Mutating a nanobody against a ribonuclease P protein

The target is the ribonuclease P protein component from Planctomycetota: MTARMRFPKTRRLSGNKAFDAVFAAKRSASNRLLVVYALKNSLSYSRLGISVSRRIGSAVRRNRIKRLIREAFRLERDQLPAGYDFVCVARASEKPLLADYRKALVTVAARAIASKASPRREKNTPEG

The starting nanobody, numbered sequentially along its chain, is: QVQLQESGGGLVQAGGSLTLSCAVSGLDFDESSMGWFRQAPGKEREFVAAISSDGGSTYYTDSVKGRFTISRDNAKNTVFLQMNSLKPEDTAVYYCAAPNFDLEDLAYDKRLYHYWGQGTQVTVSS

Structure prediction before any mutation:
């Protein structure tokens, strides 16, 4: 029963037009690991696009970051809102773990959806 | 309502200097990175410089390093671009831009800037 833990190509957002549409919605939030942009879609499920700058490092390092964010998305599928196209923009960070991305993705994606393209960023509050 | 208003553009001889200003209203300026971009005729808008919300970090495209300096005055909600040793290749419309949060190492990515000014023309004659 591992099929629901896979990341099929239908859940992947790719291509400049798709990314530009999500950025143009101007619905976003950030923390120290990620900036997440969101656009409501017409599907029963969410899709994920990942942007990792060449300035972050080598292709090997960038691909590792992409794999971690994809895995976080798969693992947190039930905690993440359905029906959105998300674009995650990775920040430079020292050795983030999968658990770090899992927590960041759930938190920041929820905040991005709640955003009204607000001119003011809300502060993150640590969980006590 | 977010408004970004550039000023200070004009005609200047090669080797000269010019200071651009951008007055910002309607956003939480103290919590936002600010950036400068430029667009030459027939070319894509390109990153020039950016500054973090507290002024502690600055970023420059390679072609302007050592010649351009970005700064900000948070009391006046204004960002500046000091341009020295100007070259004809610097001729462009210069745009001020803001994302309304800090970008840091993401500052070069124009897709992340939500708000843009109308631009100010800089022309460098040889």
């Amino acid at each position: 029963m591992t099929a629901r833990m896979r990341f099929p190509k239908t859940r992947r957002l790719s291509g400049n037009k798709a990314f530009d549409a999500v950025f143009a919605a101007k619905r976003s939030a950030s923390n120290r690991l990620l900036v997440v942009y969101a656009l409501k879609n017409s599907l029963s499920y969410s899709r994920l696009g990942i942007s990792v700058s060449r300035r972050i490092g080598s292709a090997v390092r960038r691909n590792r970051i992409k794999r971690l964010i994809r895995e976080a998305f798969r693992l947190e599928r039930d905690q993440l809102p359905a029906g959105y196209d998300f674009v995650c923009v990775a920040r430079a960070s020292e050795k983030p773990l999968l658990a770090d991305y899992r927590k960041a993705l759930v938190t920041v994606a929820a905040r991005a959806i709640a955003s009204k393209a607000s001119p003011r960023r809300e502060k993150n509050t640590p969980e006590g | 309502q977010v408004q970004l208003q550039e000023s200070g553009g004009g005609l200047v001889q090669a080797g000269g200097s010019l200071t651009l200003s951008c007055a910002v209203s309607g956003l939480d300026f103290d919590e936002s990175s600010m950036g400068w971009f430029r667009q030459a005729p027939g070319k894509e808008r390109e990153f020039v410089a950016a500054i973090s919300s507290d002024g502690g970090s600055t970023y420059y495209t390679d072609s302007v390093k050592g010649r351009f300096t970005i700064s900000r005055d948070n009391a006046k909600n204004t960002v500046f671009l000091q341009m020295n040793s100007l070259k004809p290749e610097d001729t462009a419309v210069y745009y001020c831009a803001a994302p309304n949060f800090d970008l840091e190492d993401l500052a070069y990515d124009k897709r992340l800037y939500h708000y843009w000014g109308q631009g100010t023309q800089v022309t460098v004659s040889s």

All structures and binding effects described here are computed predictions, and none has been measured.

The first step, Ser53Arg in the binder's CDR2, ranks better. Neither serine nor arginine keeps up a contact with the target, and the binder's Asp105 even stops packing against target Ala92, so the contacts do not explain the gain. Arg53 is carried forward in the running best.

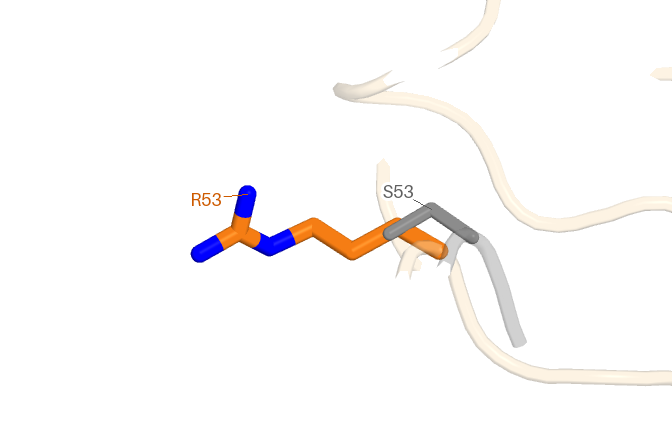
Ser53Arg, with the old side chain gray and the new one orange; target residues, blue in the close-ups, are too distant to appear here. These views use one predicted model apiece and draw its polar contacts as dashes; the description keeps to bonds found in a majority of the models.

Next come Tyr108Ser and Leu112Asn, both in CDR3, and the pair ranks far worse. In the running best, Tyr108 lies against target Arg55, while Leu112 sits among target Phe23, Tyr37 and Val89 and hydrogen-bonds to that tyrosine through its backbone. The variant has no reliable binding pose. Both replacements give up nonpolar surface, but their effects cannot be separated.

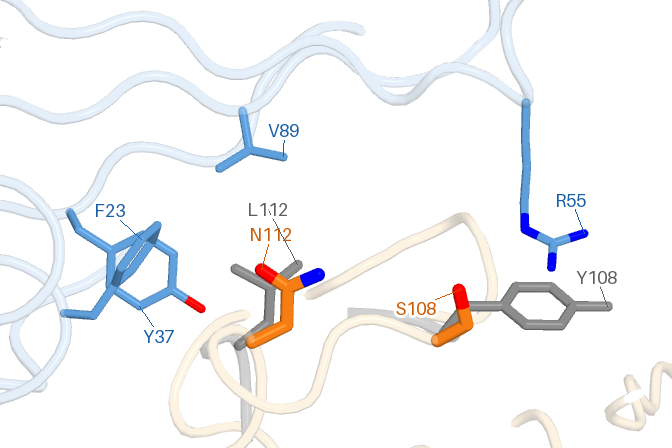
Tyr108Ser and Leu112Asn, overlaid on the earlier pose, with target Phe23, Tyr37, Arg55 and Val89.

Asp105Glu, also in CDR3, is predicted to be severely damaging. The aspartate hydrogen-bonds to the backbone of target Ala92, whereas with glutamate the complex becomes uncertain. Since the charge is unchanged, reach is the likely problem: a backbone partner can do little to accommodate an extra methylene.

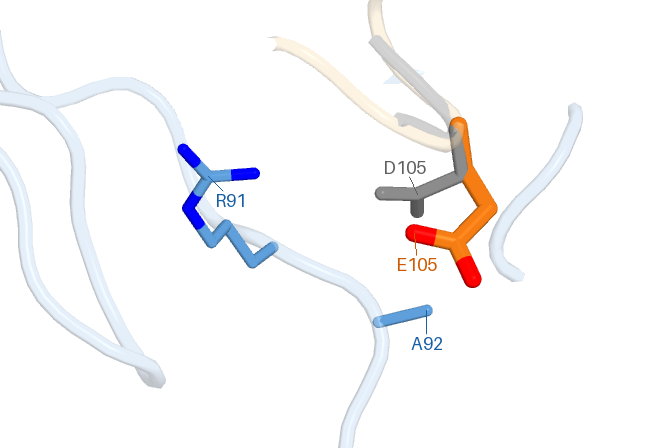
Asp105Glu, overlaid on the earlier pose, near target Arg91 and Ala92.

Combining Asp105Phe with Tyr108Asp ranks far worse, with no dependable placement of the binder. Phenylalanine cannot make the side-chain hydrogen bond to target Ala92. An aspartate might in principle pair with target Arg55, but it lacks the broad ring that rested there. Either mutation could be responsible.

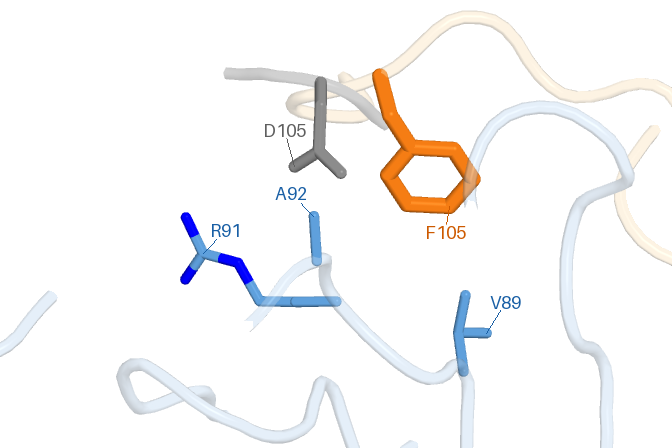
Asp105Phe with target Val89, Arg91 and Ala92.

The CDR3 mutation Asp109Asn is predicted to be highly damaging. Asp109 has no persistent target contact, yet swapping its carboxylate for an amide leaves the pose unresolved. The charge may help organize the loop or complement this basic target from a distance, though the contacts offer no explanation.

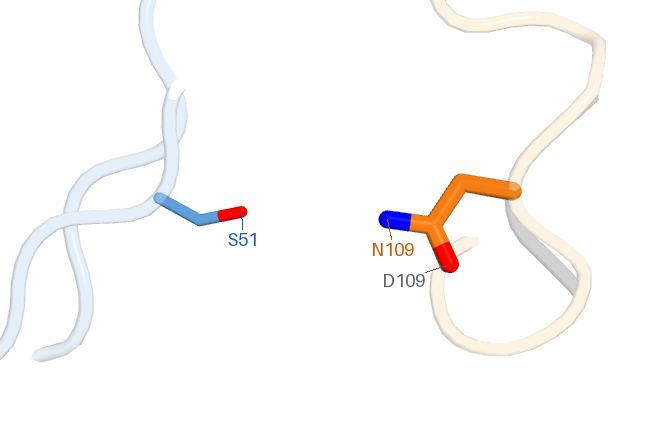
Asp109Asn near target Ser51.

With Arg111Phe, further along CDR3, the design ranks far worse. Arg111 packs against Phe23 on a target helix and hydrogen-bonds to Ser51 on a target strand. Phenylalanine could plausibly meet the aromatic ring, but it has no donor for the serine, and no convincing pose emerges.

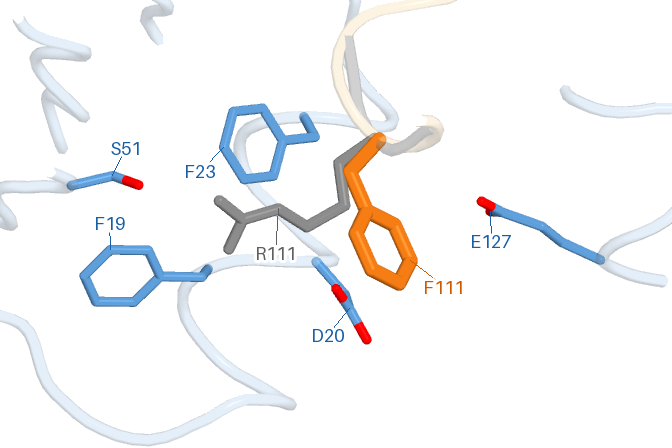
Arg111Phe, overlaid on the earlier pose, with target Phe19, Phe23 and Ser51.

Tyr108Gly on its own is predicted to be very damaging. The side chain that covered target Arg55 is gone, and the binder's position becomes uncertain. Aromatic rings pack well against arginine, so this suggests a useful contact has been lost, although glycine may also loosen the loop.

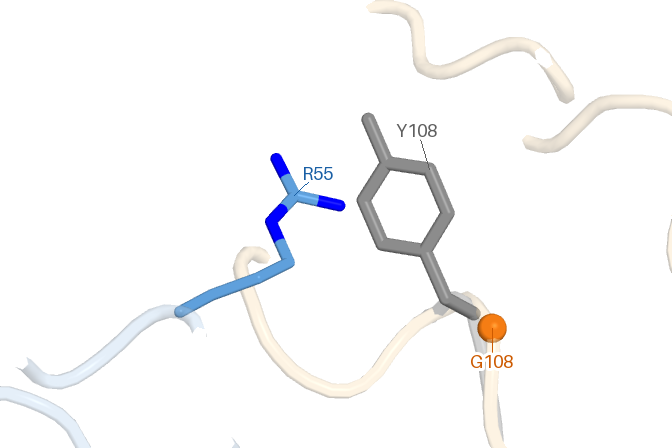
Tyr108Gly beside target Arg55.

Leu106Ile, in the middle of CDR3, ranks worse. Like leucine, isoleucine packs against target Val89 and Arg91. It also reaches target Val35, and the binder's Asp105 regains its packing on target Ala92. The added contacts thus bring no benefit, perhaps because branching next to the backbone fits this site less comfortably. The running best keeps leucine.

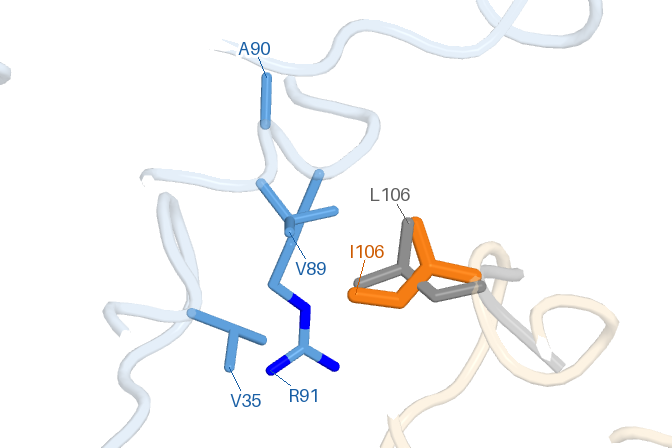
Leu106Ile with target Val35, Val89, Ala90 and Arg91.

At the same position, Leu106Phe ranks far worse. Leucine's packing on target Val89 and Arg91 gives way to a complex that cannot be modelled with confidence. Hydrophobicity alone is apparently insufficient, and the rigid ring may be too bulky.

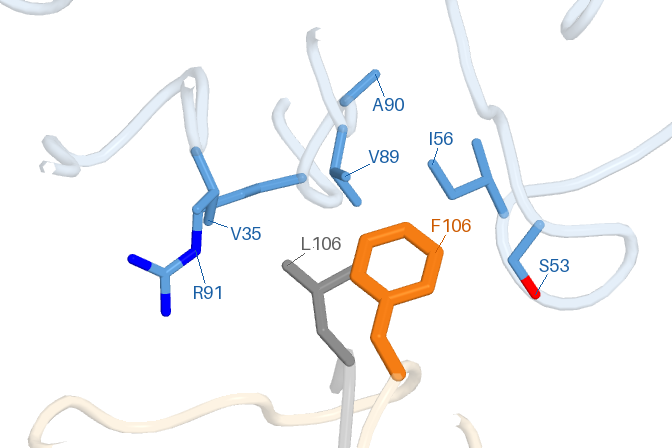
Leu106Phe among target Val35, Ile56, Val89 and Arg91.

The next step pairs the reversion Arg53Ser with Leu106Ile and is predicted to be strongly damaging. Leu106Ile alone retained a pose against target Val89 and Arg91, but with serine back at binder position 53 that pose is no longer secure. The comparison supports a contribution from Arg53, despite its lack of a lasting target contact.

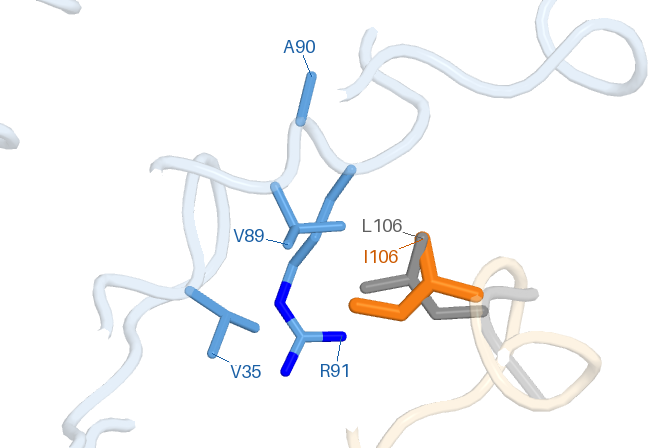
Leu106Ile near target Val35, Val89, Ala90 and Arg91.

Leu112Glu ranks far worse than the running best. Leucine occupies the patch formed by target Phe23, Tyr37 and Val89, where a carboxylate would probably shed water without finding a compensating charge. The variant settles on no clear pose.

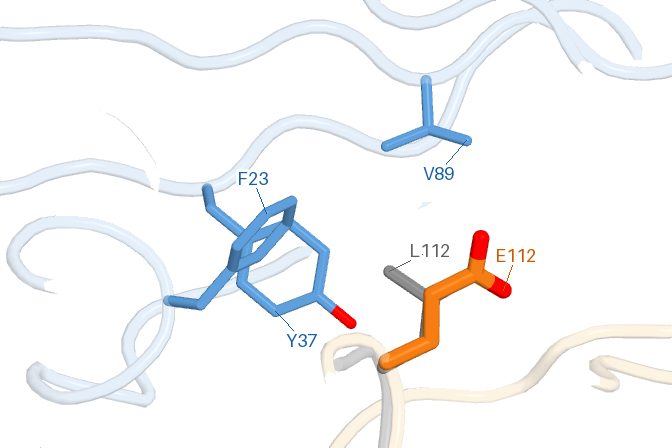
Leu112Glu, overlaid on the earlier pose, with target Phe23, Tyr37 and Val89.

Leu112Ile is predicted to be severely damaging as well, again without a trustworthy pose. Isoleucine matches leucine in size and nonpolar character, so polarity cannot be the whole story. The patch seems to require leucine's shape, which may also position the binder's backbone for its hydrogen bond to target Tyr37.

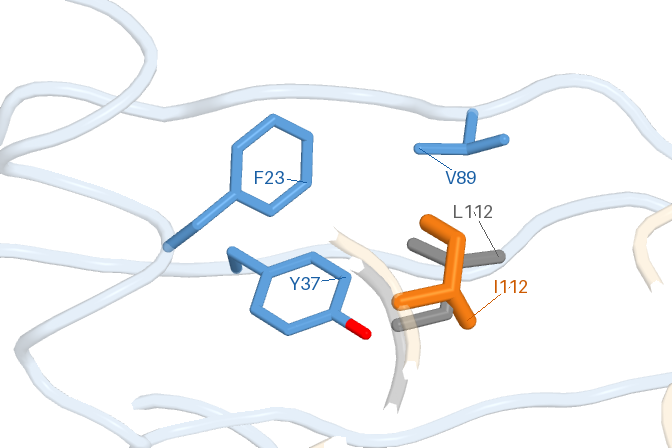
Leu112Ile with target Phe23, Tyr37 and Val89.

Together, the CDR3 mutations Phe101Tyr and Leu106Tyr rank far worse. In the running best, Phe101 rests on target Ser30, Val35 and Tyr37, and Leu106 on target Val89 and Arg91; the variant's interface is undefined. Given the result with phenylalanine, a ring at 106 could suffice to explain this, leaving the effect of Phe101Tyr unknown.

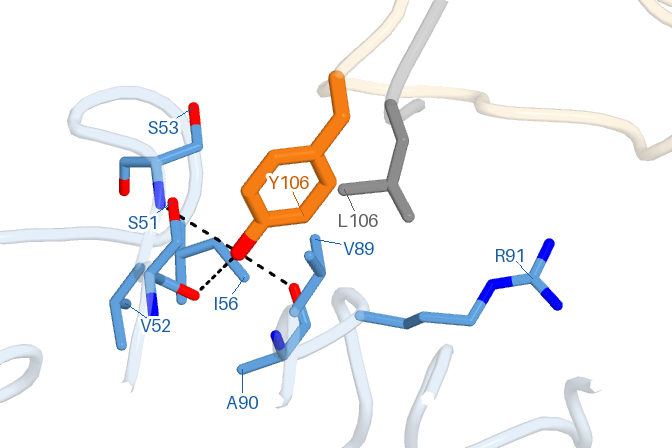
Leu106Tyr among target Ser51, Ile56, Val89 and Arg91.

Leu103Val with His114Pro, both in CDR3, is predicted to be highly damaging. Leu103 makes a backbone hydrogen bond to target Arg91. His114 packs against target Lys26 and Tyr37, with a backbone hydrogen bond to the lysine. Proline removes both the imidazole and the backbone NH, and valine alters local backbone preferences, so either might account for the loss of a credible pose.

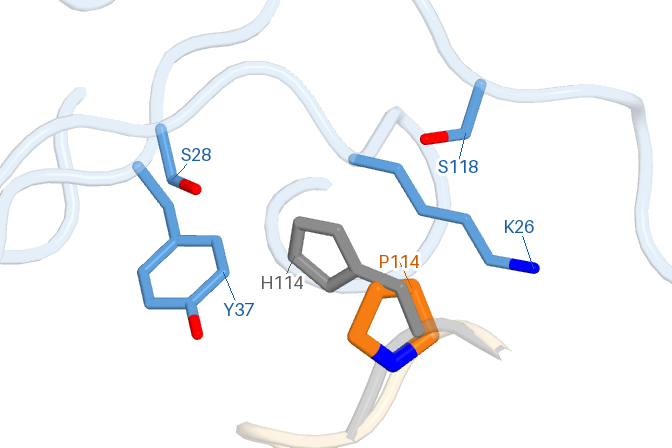
His114Pro, overlaid on the earlier pose, with target Lys26, Ser28 and Tyr37.

Returning to position 111, Arg111Leu ranks far worse and yields no reliable complex. Leucine offers nonpolar surface for target Phe23 but, like phenylalanine, cannot hydrogen-bond to target Ser51. Packing alone seems unable to replace arginine.

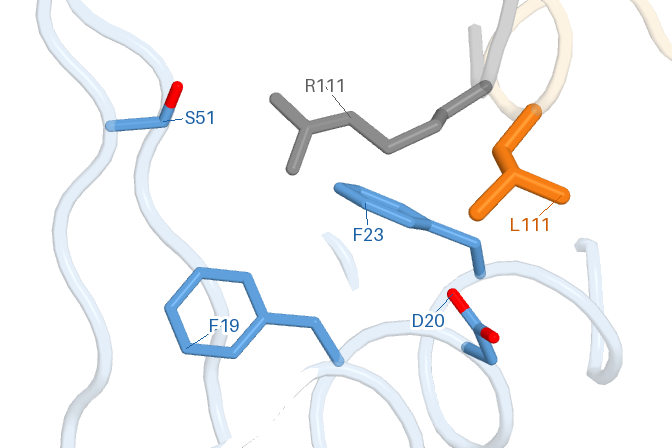
Arg111Leu with target Phe19, Asp20, Phe23 and Ser51.

Arg111Glu is predicted to be very damaging too, with the pose again in doubt. Glutamate can accept hydrogen bonds, but it is shorter and oppositely charged. Taken together, the substitutions suggest that target Phe23 and Ser51 favor arginine's combination of length, a flat cationic end and hydrogen-bond donors.

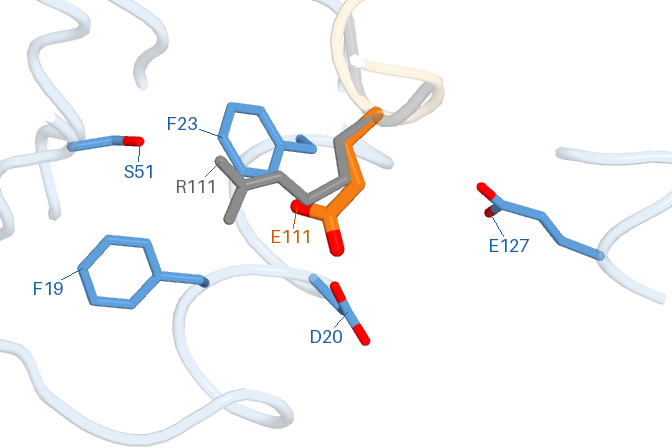
Arg111Glu, overlaid on the earlier pose, with target Phe19, Asp20, Phe23 and Ser51.

Asp28Thr in CDR1 together with Pro99Val at the start of CDR3 is predicted to be advantageous. Neither position holds a target contact before or after, but the pose shifts and the binder's His114 gains a hydrogen bond to target Tyr37. Replacing proline may let CDR3 settle differently, though neither mutation is tested alone. Both join Arg53 in the running best.

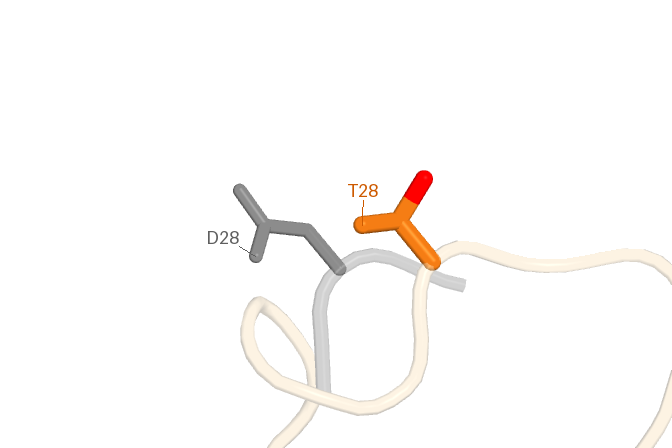
Asp28Thr, with no target residue near enough to be drawn.

Against this new running best, Asp105Tyr with Leu112Arg ranks far worse. Asp105 now forms a salt bridge with target Arg91 as well as its bond to the target's Ala92 backbone, and tyrosine gives up the carboxylate. Arginine brings a charge to leucine's place among target Phe23, Tyr37 and Val89. No well-defined pose remains, and both mutations are plausible causes.

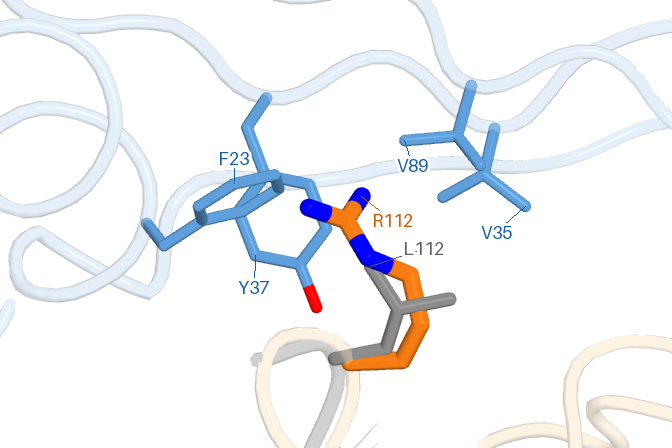
Leu112Arg, overlaid on the earlier pose, with target Phe23, Val35, Tyr37 and Val89.

The best design overall carries Asp28Thr, Ser53Arg and Pro99Val. It ranks far better than the start and has a confidently predicted interface. Its sequence is: QVQLQESGGGLVQAGGSLTLSCAVSGLTFDESSMGWFRQAPGKEREFVAAISRDGGSTYYTDSVKGRFTISRDNAKNTVFLQMNSLKPEDTAVYYCAAVNFDLEDLAYDKRLYHYWGQGTQVTVSS

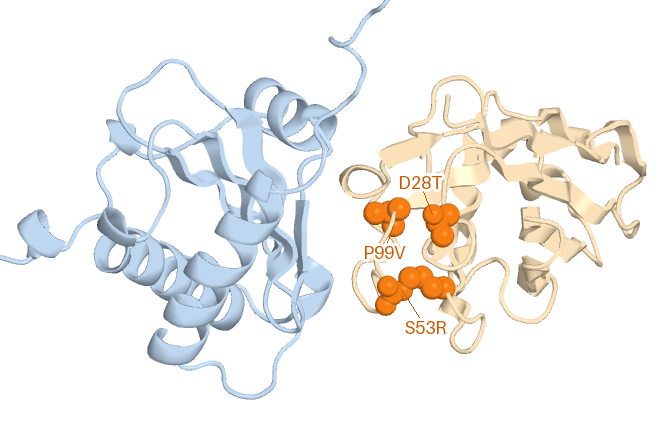
The whole final complex, with the target pale blue, the binder pale orange and the side chains that differ from the start as orange spheres.

The predictions favor a binder whose CDR3 fits closely against the target's strands and the neighboring helices and loops. The nonpolar contacts come from Leu112 against target Phe23, Tyr37 and Val89, Leu106 against target Val35, Val89 and Arg91, and Phe101 against target Ser30 and Val35. Both leucines are preferred even over isoleucine.

Around these, the models favor a short acid at 105 for target Arg91 and Ala92, a tyrosine ring at 108 for target Arg55, and arginine at 111 for target Phe23 and Ser51. The backbones of binder Asp102 and Leu103 hydrogen-bond to target Arg91, while His114 packs on target Lys26 and Tyr37 and hydrogen-bonds to target Ser28 and Tyr37. The binder's Asp109 also appears worth keeping, despite having no steady partner.

The changes to avoid are rings at 106, charge at 112, a longer acid at 105, and loss of the side chains at 108 or 111. The predicted gains all come from positions without steady target contacts, which argues for preserving the contacting residues and varying those around them.